# Nanobody variants against the CRISPR-associated endoribonuclease Cas2

Target, bacterial Cas2: MLVIVCYDVNTETREGRRRLRRVAKLCEATGQRVQKSVFECQIDLAQLETLERKLRAEIEETQDCLRIYRLPDTRGAEVREYGHFKAVDFEGPLVL

Starting nanobody, numbered sequentially along the chain: EVQLLESGGGEVQPGGSLRLSCAASGFTISDYPLSWYRQAPGKQREWVSTIMTSGSTYYAESVKGRFTISRDNAKNTLYLQMSSLRAEDTAVYYCAAARVVAETMELSLYWGQGTLVTVKP

Folding the sequences together gives this model.
């Protein structure tokens, strides 16, 4: 099945930059980079479960975000989402 | 407007060959992973083959060695070359394109309307 992994790791800290390197390495071992933080993977369900578990262990859900799209054979794409999505933070009021 | 249009389906004898085409408009096919799916009467749609954005190709076990996925970037067209066709290959064949835009992390998924392949007994 075609699986598309995308992520946004907060790199404001040294720990964040380390997490980005580890996340990228996991994705590189499984699929091919097509954008800076987007990978295309042709894998089975067992490989997907292993990849998802490893990626979840590497991200910090209060600072990072992860999406995994799985293209099914009979239904539309399925999405799994983990972490914090920055776009909402930039659109929200900080001072009222 | 994004469109995918399959063609090249028809009736063929067992052991025969067909080439399916999927003409794309509204986007550049070399930027997306592209796939073929098929749906036989009364069955669920199944994955057949994928060509990745990189050009790497993958096949379902049932078609390996008989089908070849390719693309022509100049014509913006995806192909499926089918050979040694069998009765179980009778299905409607669909092309699909899927892309995630990194900045939004949103998926764009496009399907064609399908082309019928019938392998006569």
């Amino acid at each position: 099945m075609l699986v598309i992994v995308c992520y946004d790791v907060n790199t404001e800290t040294r720990e964040g930059r380390r997490r980005l390197r580890r996340v990228a390495k996991l994705c590189e071992a499984t699929g091919q980079r097509v954008q800076k933080s987007v990978f295309e993977c042709q894998i089975d369900l067992a490989q997907l479960e292993t990849l998802e578990r490893k990626l979840r262990a590497e991200i910090e859900e209060t600072q990072d975000c992860l999406r995994i799209y799985r293209l099914p054979d009979t239904r539309g794409a399925e999405v799994r989402e983990y972490g914090h999505f920055k776009a909402v933070d930039f659109e929200g009021p900080l001072v009222l | 407007e994004v469109q995918l249009l399959e063609s090249g389906g028809g009736e063929v004898q067992p052991g025969g060959s067909l080439r399916l085409s999927c003409a794309a408009s509204g986007f550049t096919i070399s930027d997306y992973p592209l796939s073929w799916y098929r749906q036989a009467p009364g069955k669920q749609r199944e994955w057949v083959s994928t060509i990745m954005t990189s050009g790497s190709t993958y096949y379902a076990e049932s078609v390996k060695g008989r089908f070849t996925i390719s693309r022509d970037n100049a014509k913006n067209t995806l192909y499926l070359q089918m050979s040694s066709l069998r009765a179980e290959d009778t299905a409607v064949y669909y092309c699909a394109a899927a892309r995630v835009v990194a900045e939004t992390m949103e998926l764009s998924l496009y399907w064609g309307q399908g082309t019928l392949v019938t392998v006569k007994p």

All structures and binding effects were computed, and none was tested experimentally.

## Val101→Asp

Val101→Asp sharply lowered the predicted affinity of the starting nanobody, which served as the working design. Val101, in the binder's CDR3 loop, had only grazed target Gln35, and the candidate could not be placed reliably on Cas2. So light a contact did not explain the loss, although a charged carboxylate may have been costly to accommodate there.

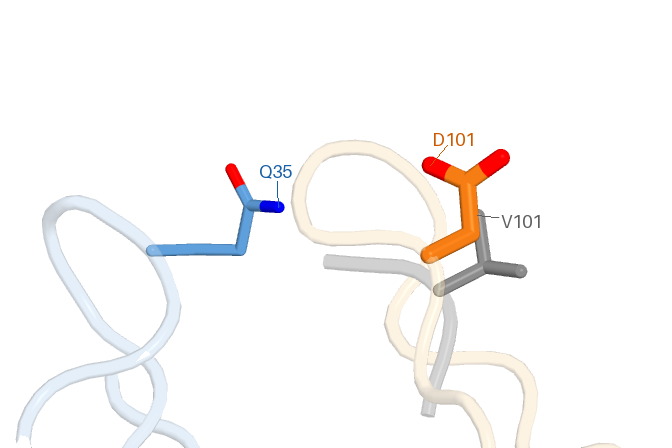
Val101→Asp near target Gln35, with the old side chain gray, the new one orange and the target residue blue. Throughout, dashed lines are the polar contacts of just the one model drawn; the text counts only contacts that most of the models share.

## Ser54→Leu/Val101→Asp

With Ser54→Leu/Val101→Asp, predicted binding moved steeply downward. Ser54 in CDR2 had hydrogen-bonded to target Gln32, which a leucine side chain cannot do. No dependable complex emerged, but aspartate alone had already had that effect, leaving leucine's part unclear.

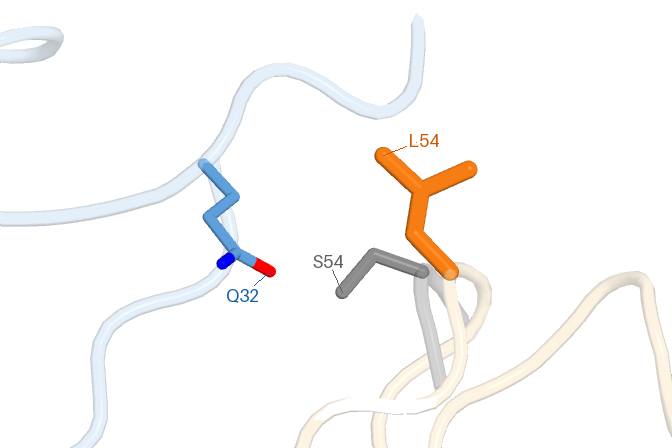
Ser54→Leu near target Gln32, overlaid on the earlier design's pose.

## Leu109→Pro

Modeled binding under Leu109→Pro was severely impaired. Leu109 in CDR3 had lightly touched target Leu71 and Ala77, and the candidate had no convincing binding mode. Proline restricts the backbone and lacks an amide hydrogen, so it may have distorted the base of the loop.

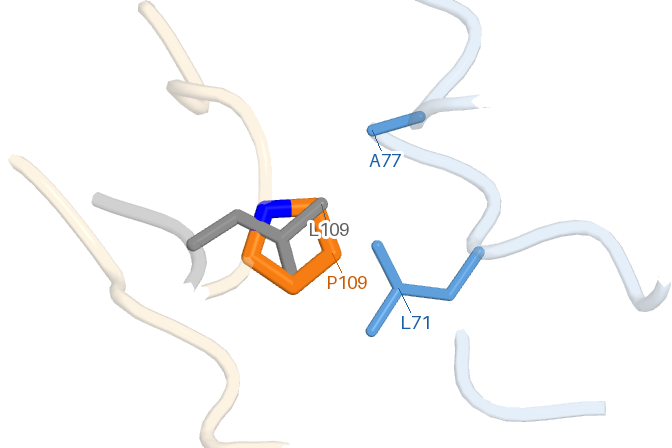
Leu109→Pro near target Leu71 and Ala77, overlaid on the earlier pose.

## Thr50→Val

For binding Cas2, Thr50→Val was predicted to be highly detrimental. Thr50 in CDR2 had only brushed target Gln42, yet exchanging its hydroxyl for a methyl left the complex uncertain. The contacts offered no clear explanation.

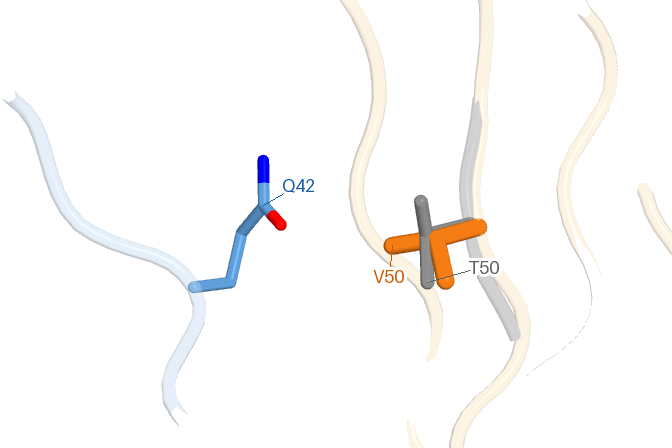
Thr50→Val near target Gln42, overlaid on the earlier pose.

## Ser54→Arg/Thr104→Glu/Met105→Val

Within the binder, Ser54→Arg/Thr104→Glu/Met105→Val greatly decreased computed affinity and gave no reliable placement. Ser54 had bonded to target Gln32, while Thr104 in CDR3 had skimmed target Arg67. Its neighbor Met105 had packed against target Cys6, Tyr7, Cys65, Leu66, Arg67 and Phe85. Short, branched valine probably could not fill that largely hydrophobic site, though the changes were not separated.

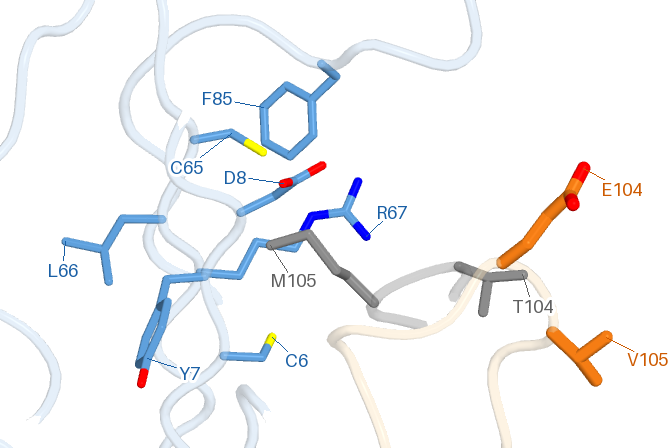
Met105→Val and Thr104→Glu on the earlier pose, with target Cys6, Tyr7, Asp8, Cys65, Leu66, Arg67 and Phe85.

## Ser54→Leu

Predicted binding by the Ser54→Leu candidate trailed far behind that of the working design. Leucine alone was enough to leave the complex unresolved, suggesting that this particular CDR2 sequence relied on serine's small size or its hydrogen bond to target Gln32.

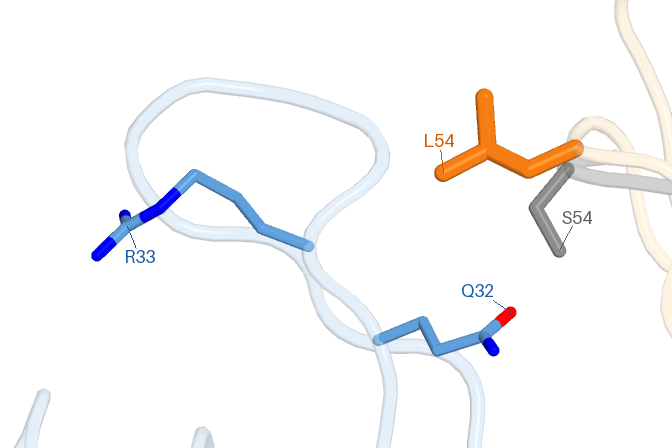
Ser54→Leu near target Gln32 and Arg33, overlaid on the earlier pose.

## Thr50→Val/Ser54→Leu/Val101→Asp

Thr50→Val/Ser54→Leu/Val101→Asp drastically lowered expected affinity. The original residues had faced target Gln42, Gln32 and Gln35, respectively. Each replacement had been damaging alone, and combining them restored no credible complex. The starting sequence remained the working design.

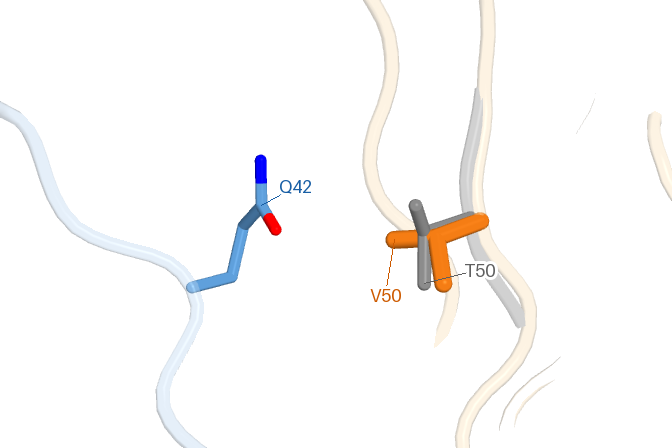
Thr50→Val from this candidate near target Gln42, overlaid on the earlier pose.

## Pro33→Ala/Met52→Leu/Thr53→Arg

With Pro33→Ala/Met52→Leu/Thr53→Arg, predicted binding moved upward. In CDR1, Pro33 had rested against target Leu2 and Glu40, which alanine scarcely reached. In CDR2, Leu52 kept methionine's packing against target Glu40 but not against Leu2 or Cys41. Binder Arg53 retained the contact with target Val34 and the backbone hydrogen bond to Glu40, while replacing threonine's side-chain bond to Glu40 with packing.

Elsewhere, binder Val100 gained contact with target Val38. The loops may have settled more favorably, but no single change could be credited. This candidate became the working design.

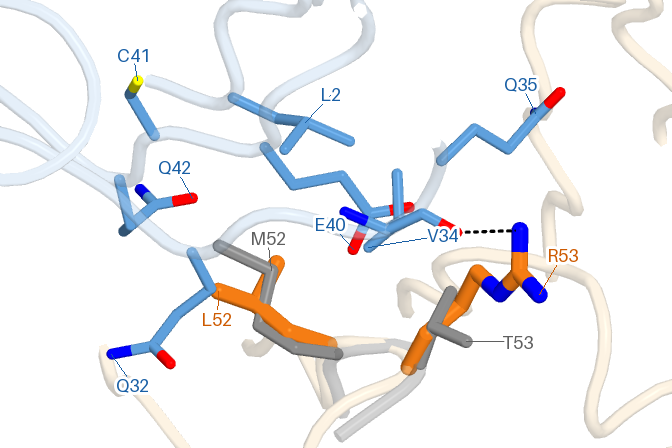
Met52→Leu and Thr53→Arg with target Leu2, Gln32, Val34, Gln35, Glu40, Cys41 and Gln42.

## Ser54→Thr/Met105→Ala

Modeled binding under Ser54→Thr/Met105→Ala was impaired. Binder Thr54 bonded to and packed against target Gln32, which serine only grazed in the working design. Binder Ala105 kept the backbone hydrogen bonds to target Arg67 and Tyr69 and still met Phe85, but lost the packing against Cys6, Tyr7, Cys65 and Arg67.

Vacating that site probably outweighed the gains, which also included contacts from binder Leu107 and Trp111 to target Leu71 and Pro72, respectively.

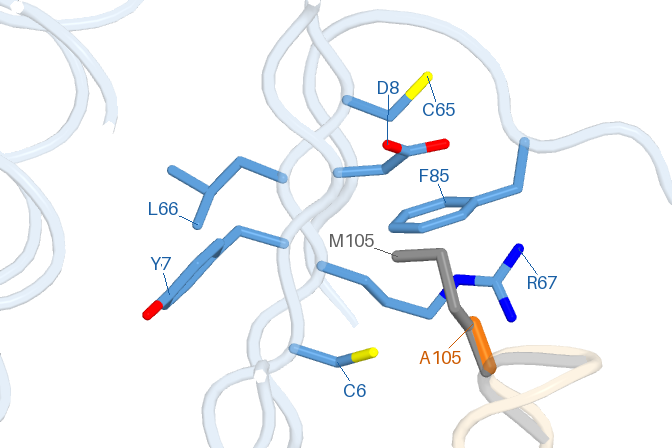
Met105→Ala with target Cys6, Tyr7, Asp8, Cys65, Leu66, Arg67 and Phe85.

## Arg99→His/Val101→Ser/Ala102→Met

As far as predicted binding went, Arg99→His/Val101→Ser/Ala102→Met was roughly neutral. CDR3 positions 99 and 101 barely met target Gln35 before or after. Binder Met102 preserved alanine's backbone bond and packing with Gln35 and also reached target Lys36. The added contact brought no evident net benefit, and the working design was kept.

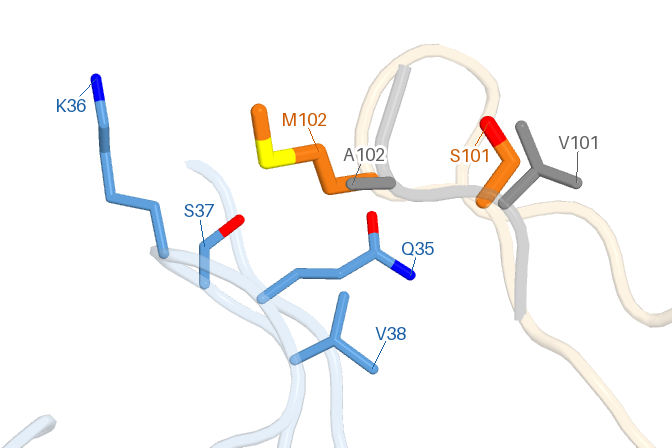
Ala102→Met and Val101→Ser with target Gln35, Lys36, Ser37 and Val38.

## Ala98→Pro/Met105→Pro/Leu109→Glu

Within CDR3, Ala98→Pro/Met105→Pro/Leu109→Glu greatly decreased computed affinity, leaving no trustworthy complex. Ala98 had lightly touched target Leu2, Ile4, Glu40 and Leu71, and binder Leu109 had lain against target Leu71 and Gly76. Proline at 105 could have disrupted methionine's packing and backbone bonds to target Arg67 and Tyr69, while glutamate brought charge to a nonpolar contact. Any of the changes might have been responsible.

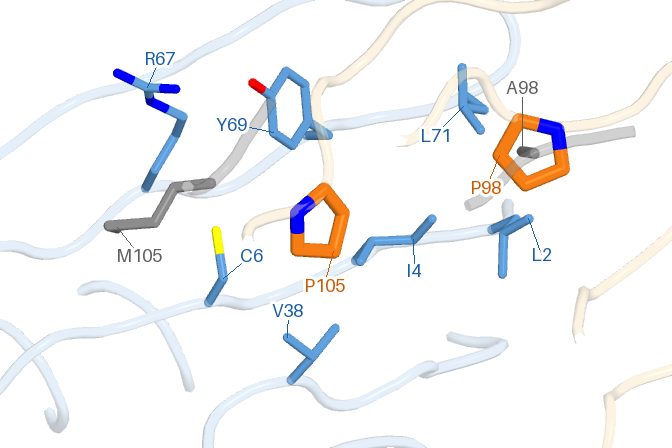
Met105→Pro and Ala98→Pro on the earlier pose, with target Leu2, Ile4, Cys6, Val38, Arg67, Tyr69 and Leu71.

## Tyr32→Glu/Tyr58→Phe

Predicted binding by the Tyr32→Glu/Tyr58→Phe candidate fell far short of the working design's, and its placement was uncertain. Tyr32 in CDR1 had brushed target Glu40, and Tyr58 in CDR2 had packed against target Gln42. Repulsion between the glutamates and loss of the Tyr58 hydroxyl were both plausible causes.

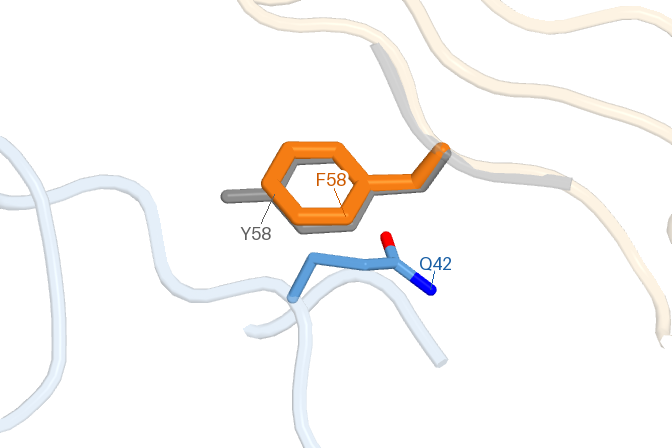
Tyr58→Phe near target Gln42, overlaid on the earlier pose.

## Arg53→Thr/Glu106→Arg

Arg53→Thr/Glu106→Arg raised predicted affinity. Binder Thr53 recovered its side-chain hydrogen bond to target Glu40, keeping the backbone bond and the Val34 contact. In CDR3, Arg106 only skimmed target Arg67 and Tyr69, as glutamate had. Binder Met105 regained packing against target Leu66, while framework Trp47 lost its packing against target Gln42.

The restored bond may have helped, but neither change was assessed alone. Both were carried into the working design.

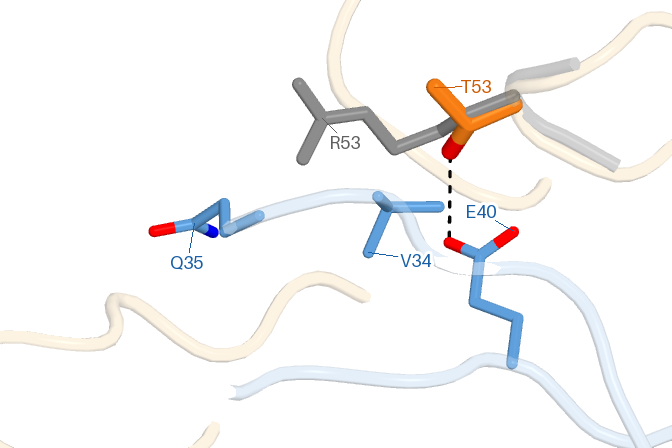
Arg53→Thr with target Val34, Gln35 and Glu40.

## Ser54→Leu alongside Ala33, Leu52 and Arg106

With Ser54→Leu in this background, predicted binding moved upward. Leucine traded serine's hydrogen bond to target Gln32 for packing against the same residue. Binder Arg106 gained a hydrogen bond to the backbone of target Asp89, with which it also packed and formed a salt bridge. The candidate became the working design.

The same change had been severely damaging in the starting sequence, which differed only at positions 33, 52 and 106. One or more of those substitutions presumably allowed the interface to accommodate leucine.

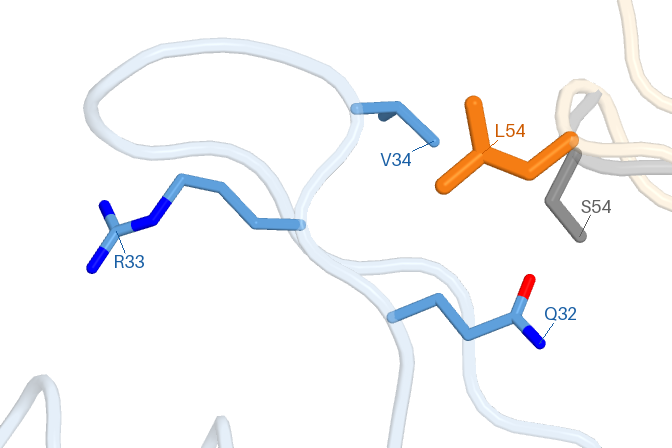
Ser54→Leu with target Gln32, Arg33 and Val34.

## Ser56→Gly/Val101→Pro/Arg106→Glu

Modeled binding under Ser56→Gly/Val101→Pro/Arg106→Glu was essentially preserved. Gly56 in CDR2 lost serine's bond to target Gln32, and binder Pro101 grazed target Gln35 as valine had. Binder Glu106 gave up the interactions with target Asp89, only brushing Arg67 and Tyr69. Packing from binder Val100 to target Val38 and from binder Met105 to target Leu66 also disappeared.

Possibly in compensation, binder Leu54 shifted from target Gln32 to Val34, and the backbone of binder Gly55 bonded to Gln32. The changes were not adopted.

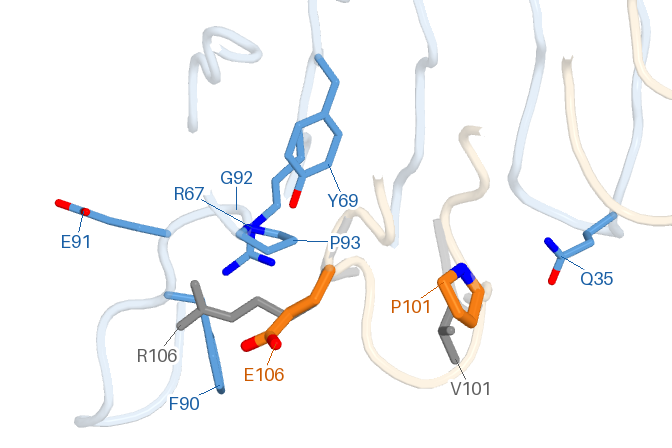
Arg106→Glu and Val101→Pro with target Gln35, Arg67, Tyr69 and Phe90 through Pro93.

## Arg99→Val

For binding Cas2, Arg99→Val was predicted to be detrimental and was not retained. Both residues made only marginal contact with target Gln35, so the contacts did not explain the loss. Branched valine may have altered the shape of CDR3.

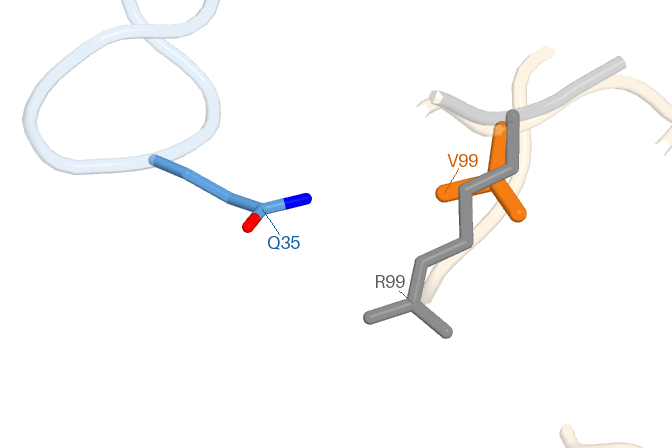
Arg99→Val near target Gln35.

## Pro33→Ala/Met52→Leu/Ser54→Leu/Glu106→Arg

The best design overall carried these four changes. Its modeled interface was confident, and its predicted binding far surpassed that of the starting nanobody.

Final sequence: EVQLLESGGGEVQPGGSLRLSCAASGFTISDYALSWYRQAPGKQREWVSTILTLGSTYYAESVKGRFTISRDNAKNTLYLQMSSLRAEDTAVYYCAAARVVAETMRLSLYWGQGTLVTVKP

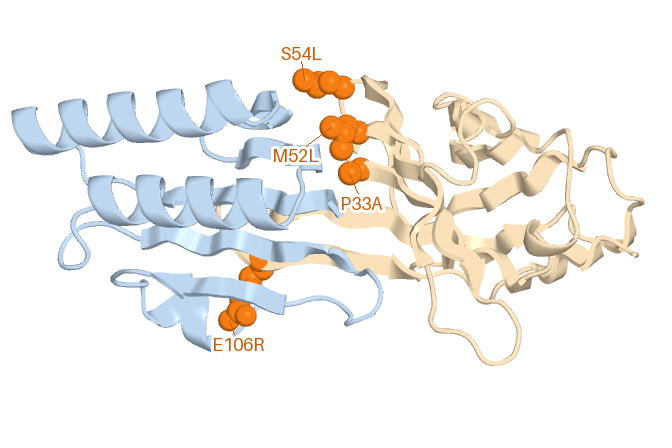
The final complex, with Cas2 pale blue, the nanobody pale orange and side chains differing from the start as orange spheres.

## What the predictions favored against Cas2

The predictions favored a CDR3 that combined hydrophobic packing with backbone hydrogen bonds. Long, flexible Met105 occupied the site around target Cys6, Cys65 and Phe85, and compact Val100 met target Ile4, Cys6, Val38 and Tyr69. The binder's backbone engaged target Gln35 at positions 100 and 102, and the target's Arg67–Tyr69 strand at 105 and 107. Nonpolar Ala98 and Leu109 covered target Leu71. Binder Arg106 paired with target Asp89, although that pairing was dispensable in one combination.

In CDR2, the favored arrangement placed Leu52 and hydrogen-bonding Thr53 against target Glu40, binder Tyr58 against target Gln42, and binder Leu54 and Ser56 against target Gln32. Leucine at 54 was favored only in the background containing Ala33, Leu52 and Arg106. Framework Tyr37 and Gln44 extended the interface to target Pro72 through Thr74.

The single changes to avoid were aspartate at binder position 101, proline at 109, and valine at 50 or 99, all at sites of seemingly minor contact. Combinations that replaced Met105 with a shorter residue, or changed Tyr32 and Tyr58 together, were also predicted to weaken binding.